Biochemist: An isoleucine in a loop of the putative HNH nuclease YajD sits at the heart of this site. How does our 70-residue minibinder meet it?

The target: MSKKICNYSGCANLIKLNETYCSKHSLNKNKERHKNYKVRRKDKDEQAFYNSKEWHIVRTNIIARDLGLCKVCLSKNRIRVADVVHHIIELKESRELGLRTSNLLSLCNSCHQEIHAKYRKGMVTKRNTQEELLKLIPKG

The starting binder: MSPEEREALLRLGYRLIRKAAKRHGIKPSEIIVDLDEVVSMLETGAGKDPRDANLQLIKRYLIEHGMYKN

This is the structural model for those sequences.
């Protein structure tokens, strides 16, 4: 007869394998389940996007457009191989721009991490960063 | 430098970086080539360490294609 421990932090109550919380802790589960469902669904939608054939085709085209190089490093007169293709306006902000080549830019991981840190500082900083990145997209 | 010459330099830099990374068993993005330093080295002719070998190849490419003066 298989049992598991209640998932509430620090709880040792034994419960059935198809349960999540013991009776003592079930009062908290509806709020946590609703939050986790929204997070999991959002992740699944993004996973489907990044697994799509359309994304892989566009990503390959952007890498070729950018010569395989980080465009931010290049704007500073440095040649560095890109690691990722970045959405300037994030996928969570606009799914419509997800495959738009004018919204996509090749970056090394270091620049990618710095840009995400700037996006987290606030809406003004994020908007300014996005405007700077858009200037790096080839016009022709 | 013309846009065509700049693109040719960038394509060469990409190829040389990936070749060097493979030879040394590291990720290509761990290698950074500073173009201002490359121009300085082309003017002085310095080049005796392994990172400089890649810069000398870029220098040779620029000279061979008329994109840099001796």
């Amino acid at each position: 007869m298989s049992k598991k421990i209640c998932n509430y932090s620090g709880c040792a109550n034994l419960i059935k394998l198809n349960e999540t919380y013991c009776s003592k802790h079930s009062l908290n589960k509806n709020k946590e389940r609703h939050k986790n469902y929204k997070v999991r669904r959002k992740d699944k939608d993004e996973q489907a996007f990044y697994n799509s054939k359309e994304w892989h085709i566009v990503r390959t085209n952007i890498i070729a457009r950018d010569l395989g190089l980080c465009k931010v490093c290049l704007s500073k007169n440095r040649i560095r191989v890109a690691d990722v293709v970045h959405h300037i306006i994030e996928l969570k902000e606009s799914r419509e721009l997800g495959l738009r080549t004018s919204n996509l830019l090749s970056l090394c991981n270091s620049c990618h991490q710095e840009i995400h840190a700037k996006y987290r500082k606030g809406m003004v900083t994020k908007r300014n960063t996005q405007e700077e990145l858009l200037k790096l997209i080839p016009k022709g | 430098m013309s846009p065509e010459e700049r693109e040719a330099l960038l394509r060469l830099g990409y190829r040389l970086i990936r070749k060097a990374a493979k030879r040394h068993g590291i990720k290509p993005s761990e290698i950074i080539v500073d173009l201002d330093e490359v121009v300085s080295m082309l003017e002085t002719g310095a080049g005796k360490d392994p990172r400089d070998a890649n810069l000398q190849l870029i220098k040779r490419y620029l000279i061979e294609h008329g994109m840099y003066k001796n």

Structural biologist: That is target Ile79. The binder's first helix lays Leu10, Tyr14 and Ile17 across a hydrophobic patch of target Leu67, Leu69, Leu74, Ile79 and Val81. Binder Ser29, Val33 and Leu35 hydrogen-bond along the target's Asn77–Arg80 backbone. Every structure and binding effect here, however plausible, is computed rather than measured.

Biochemist: What does p.Glu7Phe + p.Ile17Ser do to the binder?

Structural biologist: It is predicted to be tolerated, without gain, so the starting design stays. Phe7 gains packing on target Leu67, while binder Arg11 loses it. Small, polar Ser17 gives up target Ile79 and only grazes Val81. Gains and losses may cancel.

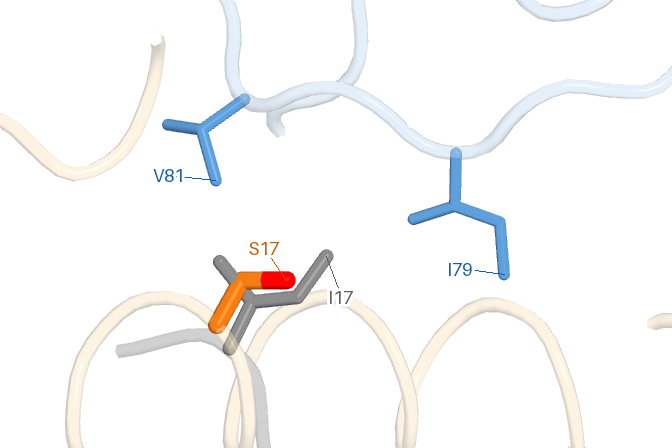
The p.Ile17Ser edit near target Ile79 and Val81, with the old side chain gray, the new one orange and target residues blue. Each close-up shows one of several predicted models, with close polar atoms joined by dashes; the text goes by what most predictions agree on, which may be fewer bonds.

Biochemist: And p.Pro28Trp + p.Asp34Asn?

Structural biologist: Computed binding goes down sharply, and no reliable pose emerges. Pro28 rests on target Val81, while Asp34 only brushes Asn77. Replacing rigid proline with a bulky ring may distort the binder's loop, though neither edit is isolated.

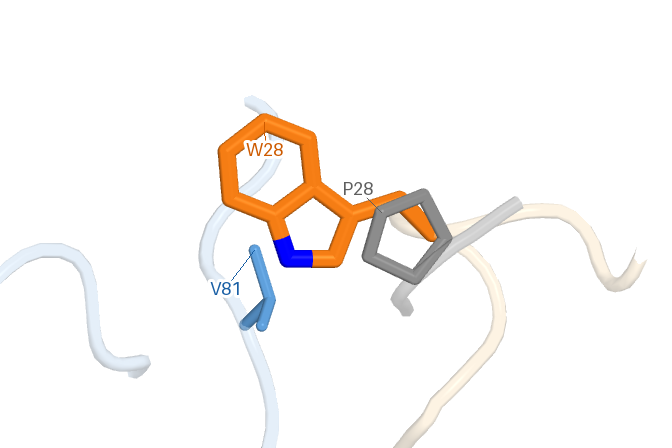
The p.Pro28Trp edit beside target Val81, laid onto the earlier pose.

Biochemist: What about p.Gly13Ala + p.Ile17Met + p.Asp36Asn?

Structural biologist: This is predicted to strengthen binding, and becomes the best design so far. Ala13 adds a helix-friendly methyl against target Ile79, which glycine hardly reached. Met17 still covers Ile79 and Val81, Asn36 trades a hydrogen bond to Asn77 for packing, and binder Glu7 settles against Leu67. Fuller hydrophobic coverage may help, but the edits share the credit.

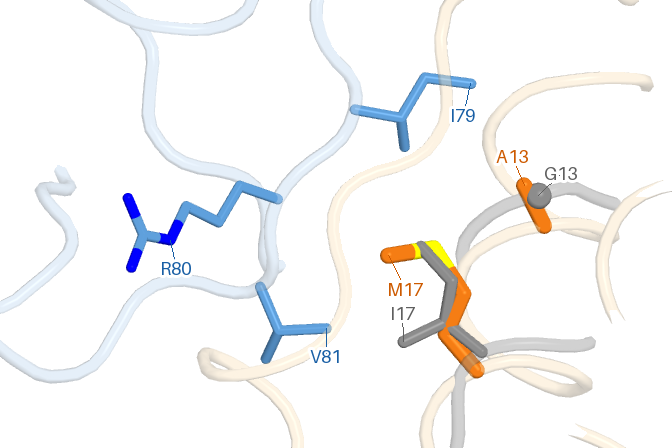
The p.Ile17Met and p.Gly13Ala edits by target Ile79, Arg80 and Val81.

Biochemist: Building on that, p.Leu10Met + p.Val33Ser + p.Leu35Tyr?

Structural biologist: The trio is predicted to be severely damaging, leaving the pose uncertain. All three original side chains touch target Ile79, and Leu10 also reaches Leu67, Leu69 and Leu74. Polar serine and large tyrosine plausibly upset that cluster.

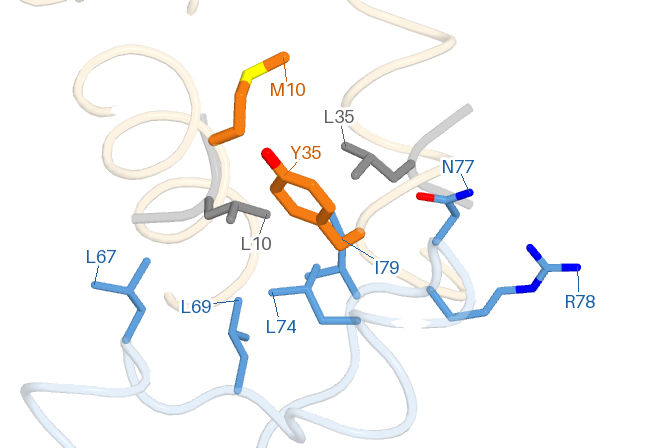
The p.Leu10Met and p.Leu35Tyr edits on the earlier pose, around target Leu67, Leu69, Leu74, Asn77 and Ile79.

Biochemist: How does p.Arg11Gln + p.Tyr14Leu fare?

Structural biologist: It is predicted to weaken binding. Gln11 scarcely reaches target Leu67, where arginine packed. Leu14 keeps Val81 but loses the ring's contact with Gly68 and Leu69, and binder Met17 slips off Val81. The shorter side chains seem to leave the patch underfilled.

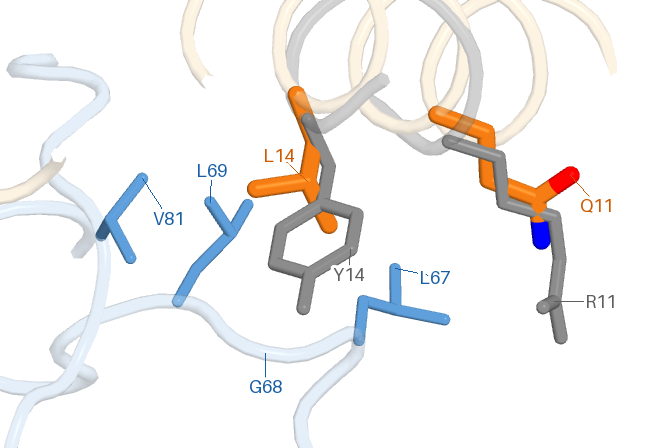
The p.Tyr14Leu and p.Arg11Gln edits opposite target Leu67, Gly68, Leu69 and Val81.

Biochemist: Then p.Ile31Val + p.Ile32Lys + p.Asp34His?

Structural biologist: These are predicted to impair binding greatly, with no dependable pose. Binder Ile31 and Asp34 make only glancing contact, but Ile32 lies against target Arg78 and Arg80, whose positive charges could repel lysine.

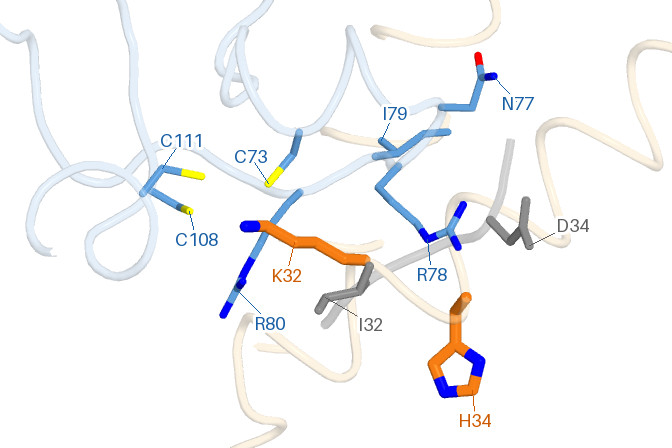
The p.Ile32Lys and p.Asp34His edits on the earlier pose, near target Asn77, Arg78 and Arg80.

Biochemist: What happens with p.Arg18Glu + p.Ile32Arg?

Structural biologist: Computed binding goes down steeply, and the binder has no convincing placement. Arg18 merely skims target Val81. Position 32 again brings positive charge to the target's arginines, although lost isoleucine packing could matter as much.

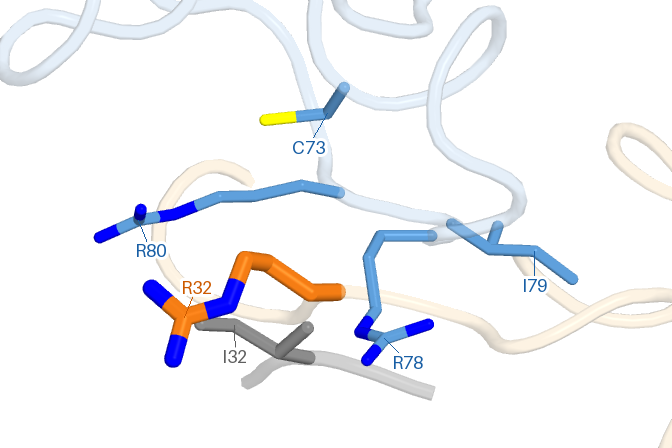
The p.Ile32Arg edit on the earlier pose, beside target Arg78 and Arg80.

Biochemist: And p.Ser29Tyr + p.Asp34Trp?

Structural biologist: The pair is predicted to diminish binding drastically, and the pose is unresolved. Ser29 hydrogen-bonds to target Asp83 and the Arg80 backbone, a geometry tyrosine probably cannot copy. Trp34 adds bulk where aspartate just brushed Asn77 and Arg78.

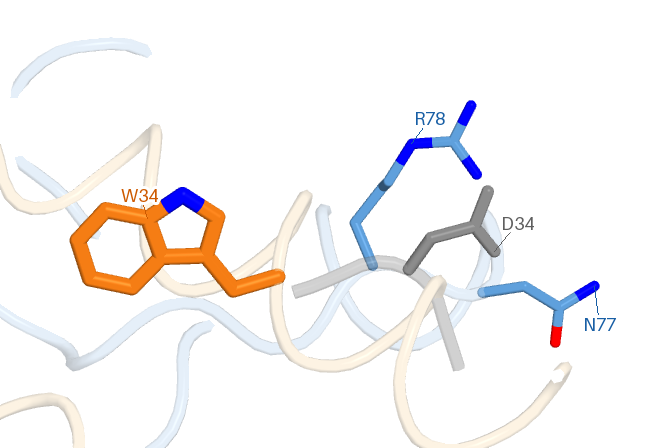
The p.Asp34Trp edit on the earlier pose, near target Asn77 and Arg78.

Biochemist: What of p.Leu10Glu + p.Ile32Met + p.Leu35Val?

Structural biologist: They are predicted to be highly damaging. Glu10 brings charge into the hydrophobic patch and loses target Leu67 and Ile79, while Met32 loses Arg80. Val35 keeps leucine's contacts. At target Asn77, binder Asn36 lets go and Arg6 gains a hydrogen bond, evidently too little compensation.

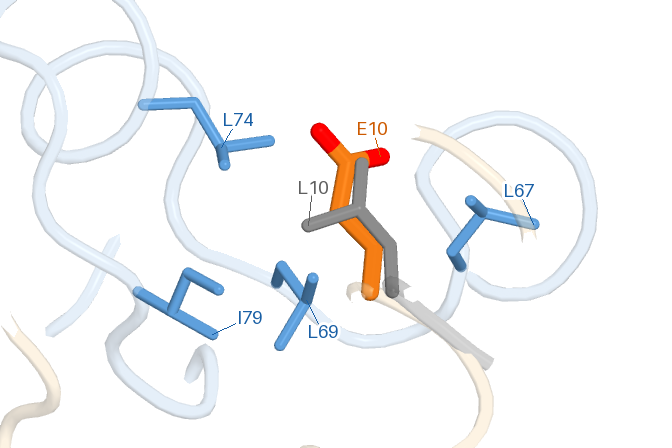
The p.Leu10Glu edit among target Leu67, Leu69, Leu74 and Ile79.

Biochemist: How about p.Leu35Met + p.Gly47Ala?

Structural biologist: Computed binding goes up, making this the best design so far. Like leucine, Met35 pairs its backbone with target Asn77 and nestles against Asn77 and Ile79. Position 47 has no steady target contact before or after, so the contacts don't explain the gain.

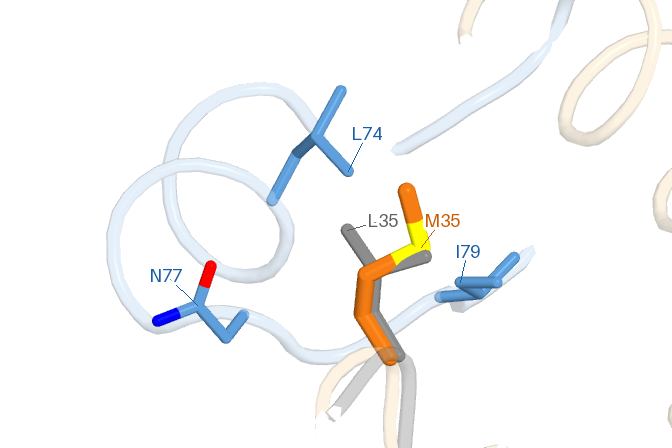
The p.Leu35Met edit near target Leu74, Asn77 and Ile79.

Biochemist: From there, p.Lys27Pro + p.Val33Ile + p.Met35Leu?

Structural biologist: The set is predicted to be neutral, so it isn't kept. Pro27 drops lysine's faint contact with target Asp83 and Asn109. Ile33 and Leu35 preserve the backbone bonds and Ile79 packing, which cautions against crediting methionine alone for the previous gain.

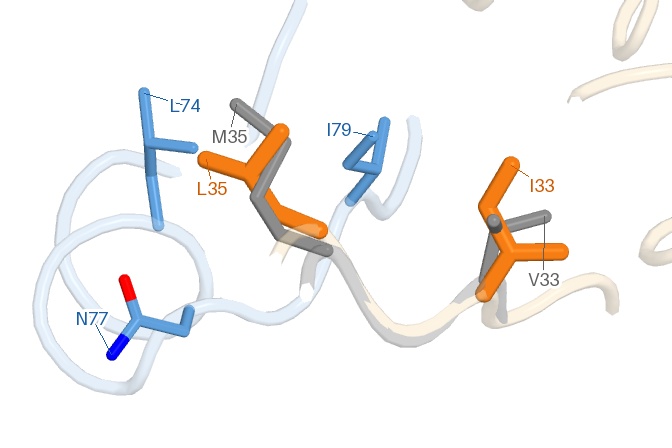
The p.Met35Leu and p.Val33Ile edits by target Leu74, Asn77 and Ile79.

Biochemist: And p.Glu7Gln + p.Val33Phe?

Structural biologist: These are predicted to be tolerated, without advantage. Gln7 stays on target Leu67, and Phe33 keeps its backbone bond and packing with Ile79. Binder Ala13 loses Ile79, while Met17 gains Arg80 and Ser29 gains Val81, suggesting the interface shifts to accommodate the ring.

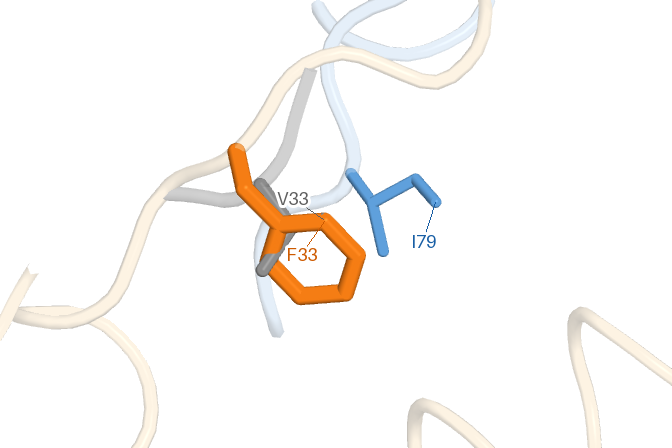
The p.Val33Phe edit against target Ile79.

Biochemist: What does p.Glu7Arg + p.Lys27Leu do?

Structural biologist: Computed binding hardly moves. Arg7 lies on target Leu67 as glutamate did, so charge seems unimportant there. Leu27 has no lasting target contact.

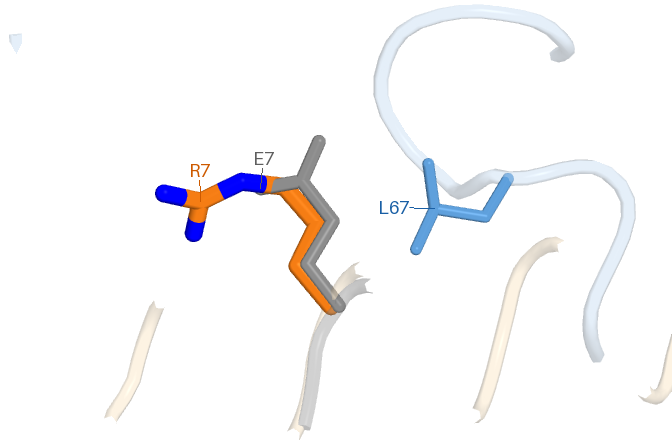
The p.Glu7Arg edit next to target Leu67.

Biochemist: And p.Leu9Met + p.Ile31Leu?

Structural biologist: Predicted binding is about the same. Met9 packs against target Ile79, which leucine only grazed, and Leu31 remains peripheral to Ile79 and Arg80. An added contact need not bring a gain.

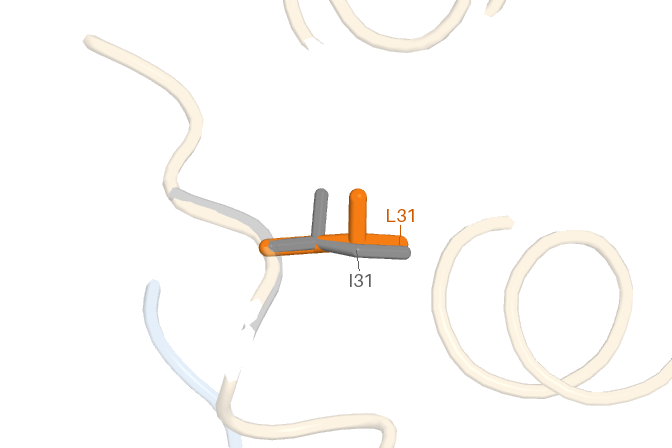
The p.Ile31Leu edit, with no target residue close enough to draw.

Biochemist: How does p.Tyr14His + p.Pro28Phe + p.Ile32Leu do?

Structural biologist: It is predicted to weaken binding severely, with no trustworthy pose. Histidine is smaller and more polar than the tyrosine covering target Gly68, Leu69 and Val81. The other edits alter loop residues resting on Val81, Arg78 and Arg80. Any could be responsible.

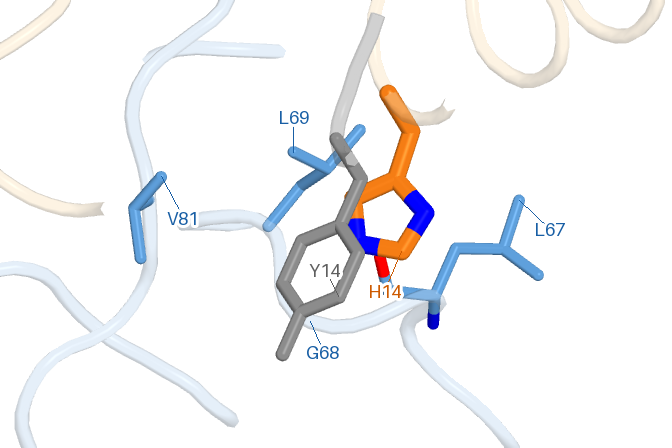
The p.Tyr14His edit facing target Leu67, Gly68, Leu69 and Val81.

Biochemist: What about p.Glu7Leu + p.Lys27Glu?

Structural biologist: This is predicted to leave binding essentially unchanged. Leu7 maintains the contact with target Leu67, and Glu27 sheds lysine's marginal ones. Both positions look permissive.

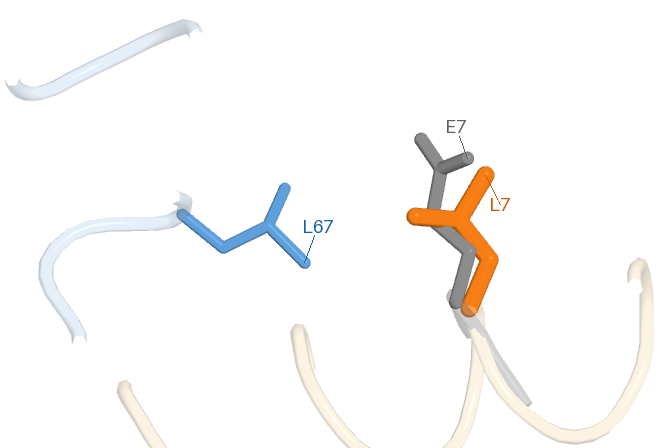
The p.Glu7Leu edit beside target Leu67.

Biochemist: And p.Ser29Phe + p.Asp34Val?

Structural biologist: Computed binding goes down a long way, and the pose is undetermined. Phenylalanine has no hydroxyl to offer target Asp83. Asp34 barely meets Asn77, but might help shape the binder's loop.

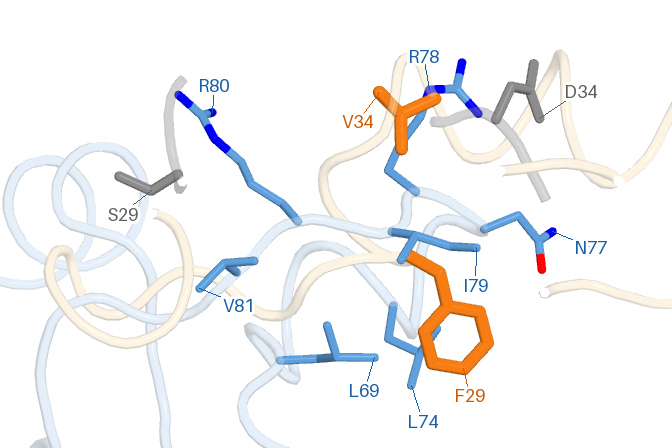
The p.Ser29Phe and p.Asp34Val edits on the earlier pose, along target Asn77 to Val81.

Biochemist: What comes of p.Leu10Phe + p.Ala13Gly + p.Tyr14Phe?

Structural biologist: The combination is predicted to impair binding. Phe10 keeps the target's leucines but loses Ile79, as does Gly13. Phe14 retains tyrosine's contacts, so uncovering Ile79 seems the likelier cause.

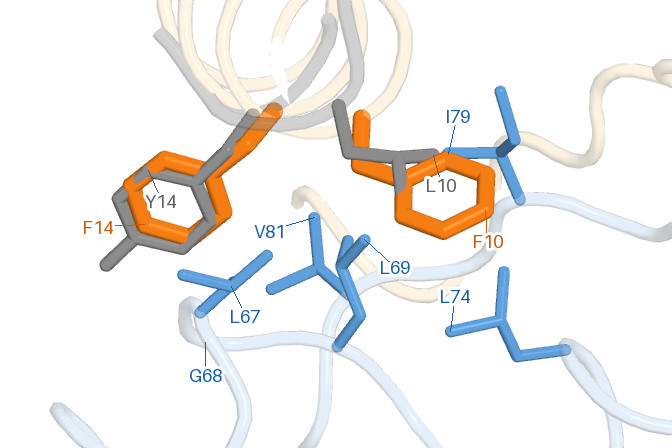
The p.Leu10Phe and p.Tyr14Phe edits over target Leu67, Gly68, Leu69, Leu74, Ile79 and Val81.

Biochemist: Which design is best overall?

Structural biologist: The one carrying p.Gly13Ala + p.Ile17Met + p.Leu35Met + p.Asp36Asn + p.Gly47Ala. It is predicted to improve binding greatly over the start, with a confidently modelled interface.

Its sequence: MSPEEREALLRLAYRLMRKAAKRHGIKPSEIIVDMNEVVSMLETGAAKDPRDANLQLIKRYLIEHGMYKN

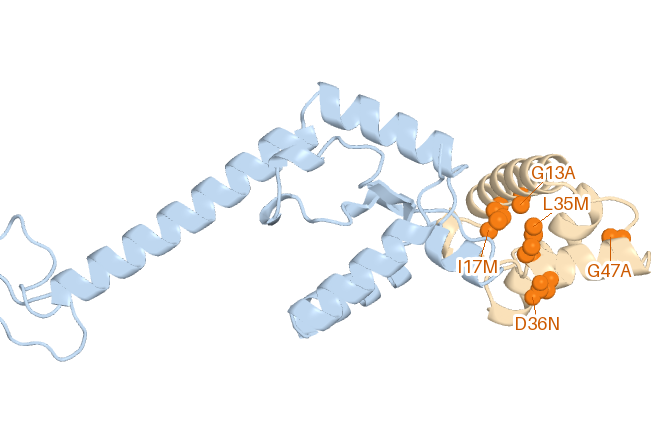
The final complex, target pale blue and binder pale orange, with side chains that differ from the start as orange spheres.

Biochemist: So what does this target want from a binder?

Structural biologist: The predictions favor hydrophobic cover around target Ile79 and the neighboring patch: binder leucine at 10, alanine at 13, an aromatic ring like tyrosine at 14, and methionine at 17. Nonpolar residues at 33 and 35 add packing while their backbones pair with target Ile79 and Asn77. Binder Arg11 and Asn36 line the rim, and positions 7 and 27 accept varied chemistry.

They also favor keeping binder Pro28, Ser29, Ile32 and Asp34. Every design changing any of these is predicted to bind far worse, though always with other edits alongside. Avoid bulky rings at 28 and 29, charge at 10, positive charge facing target Arg78 and Arg80, and edits that strip packing from Ile79 without replacing it.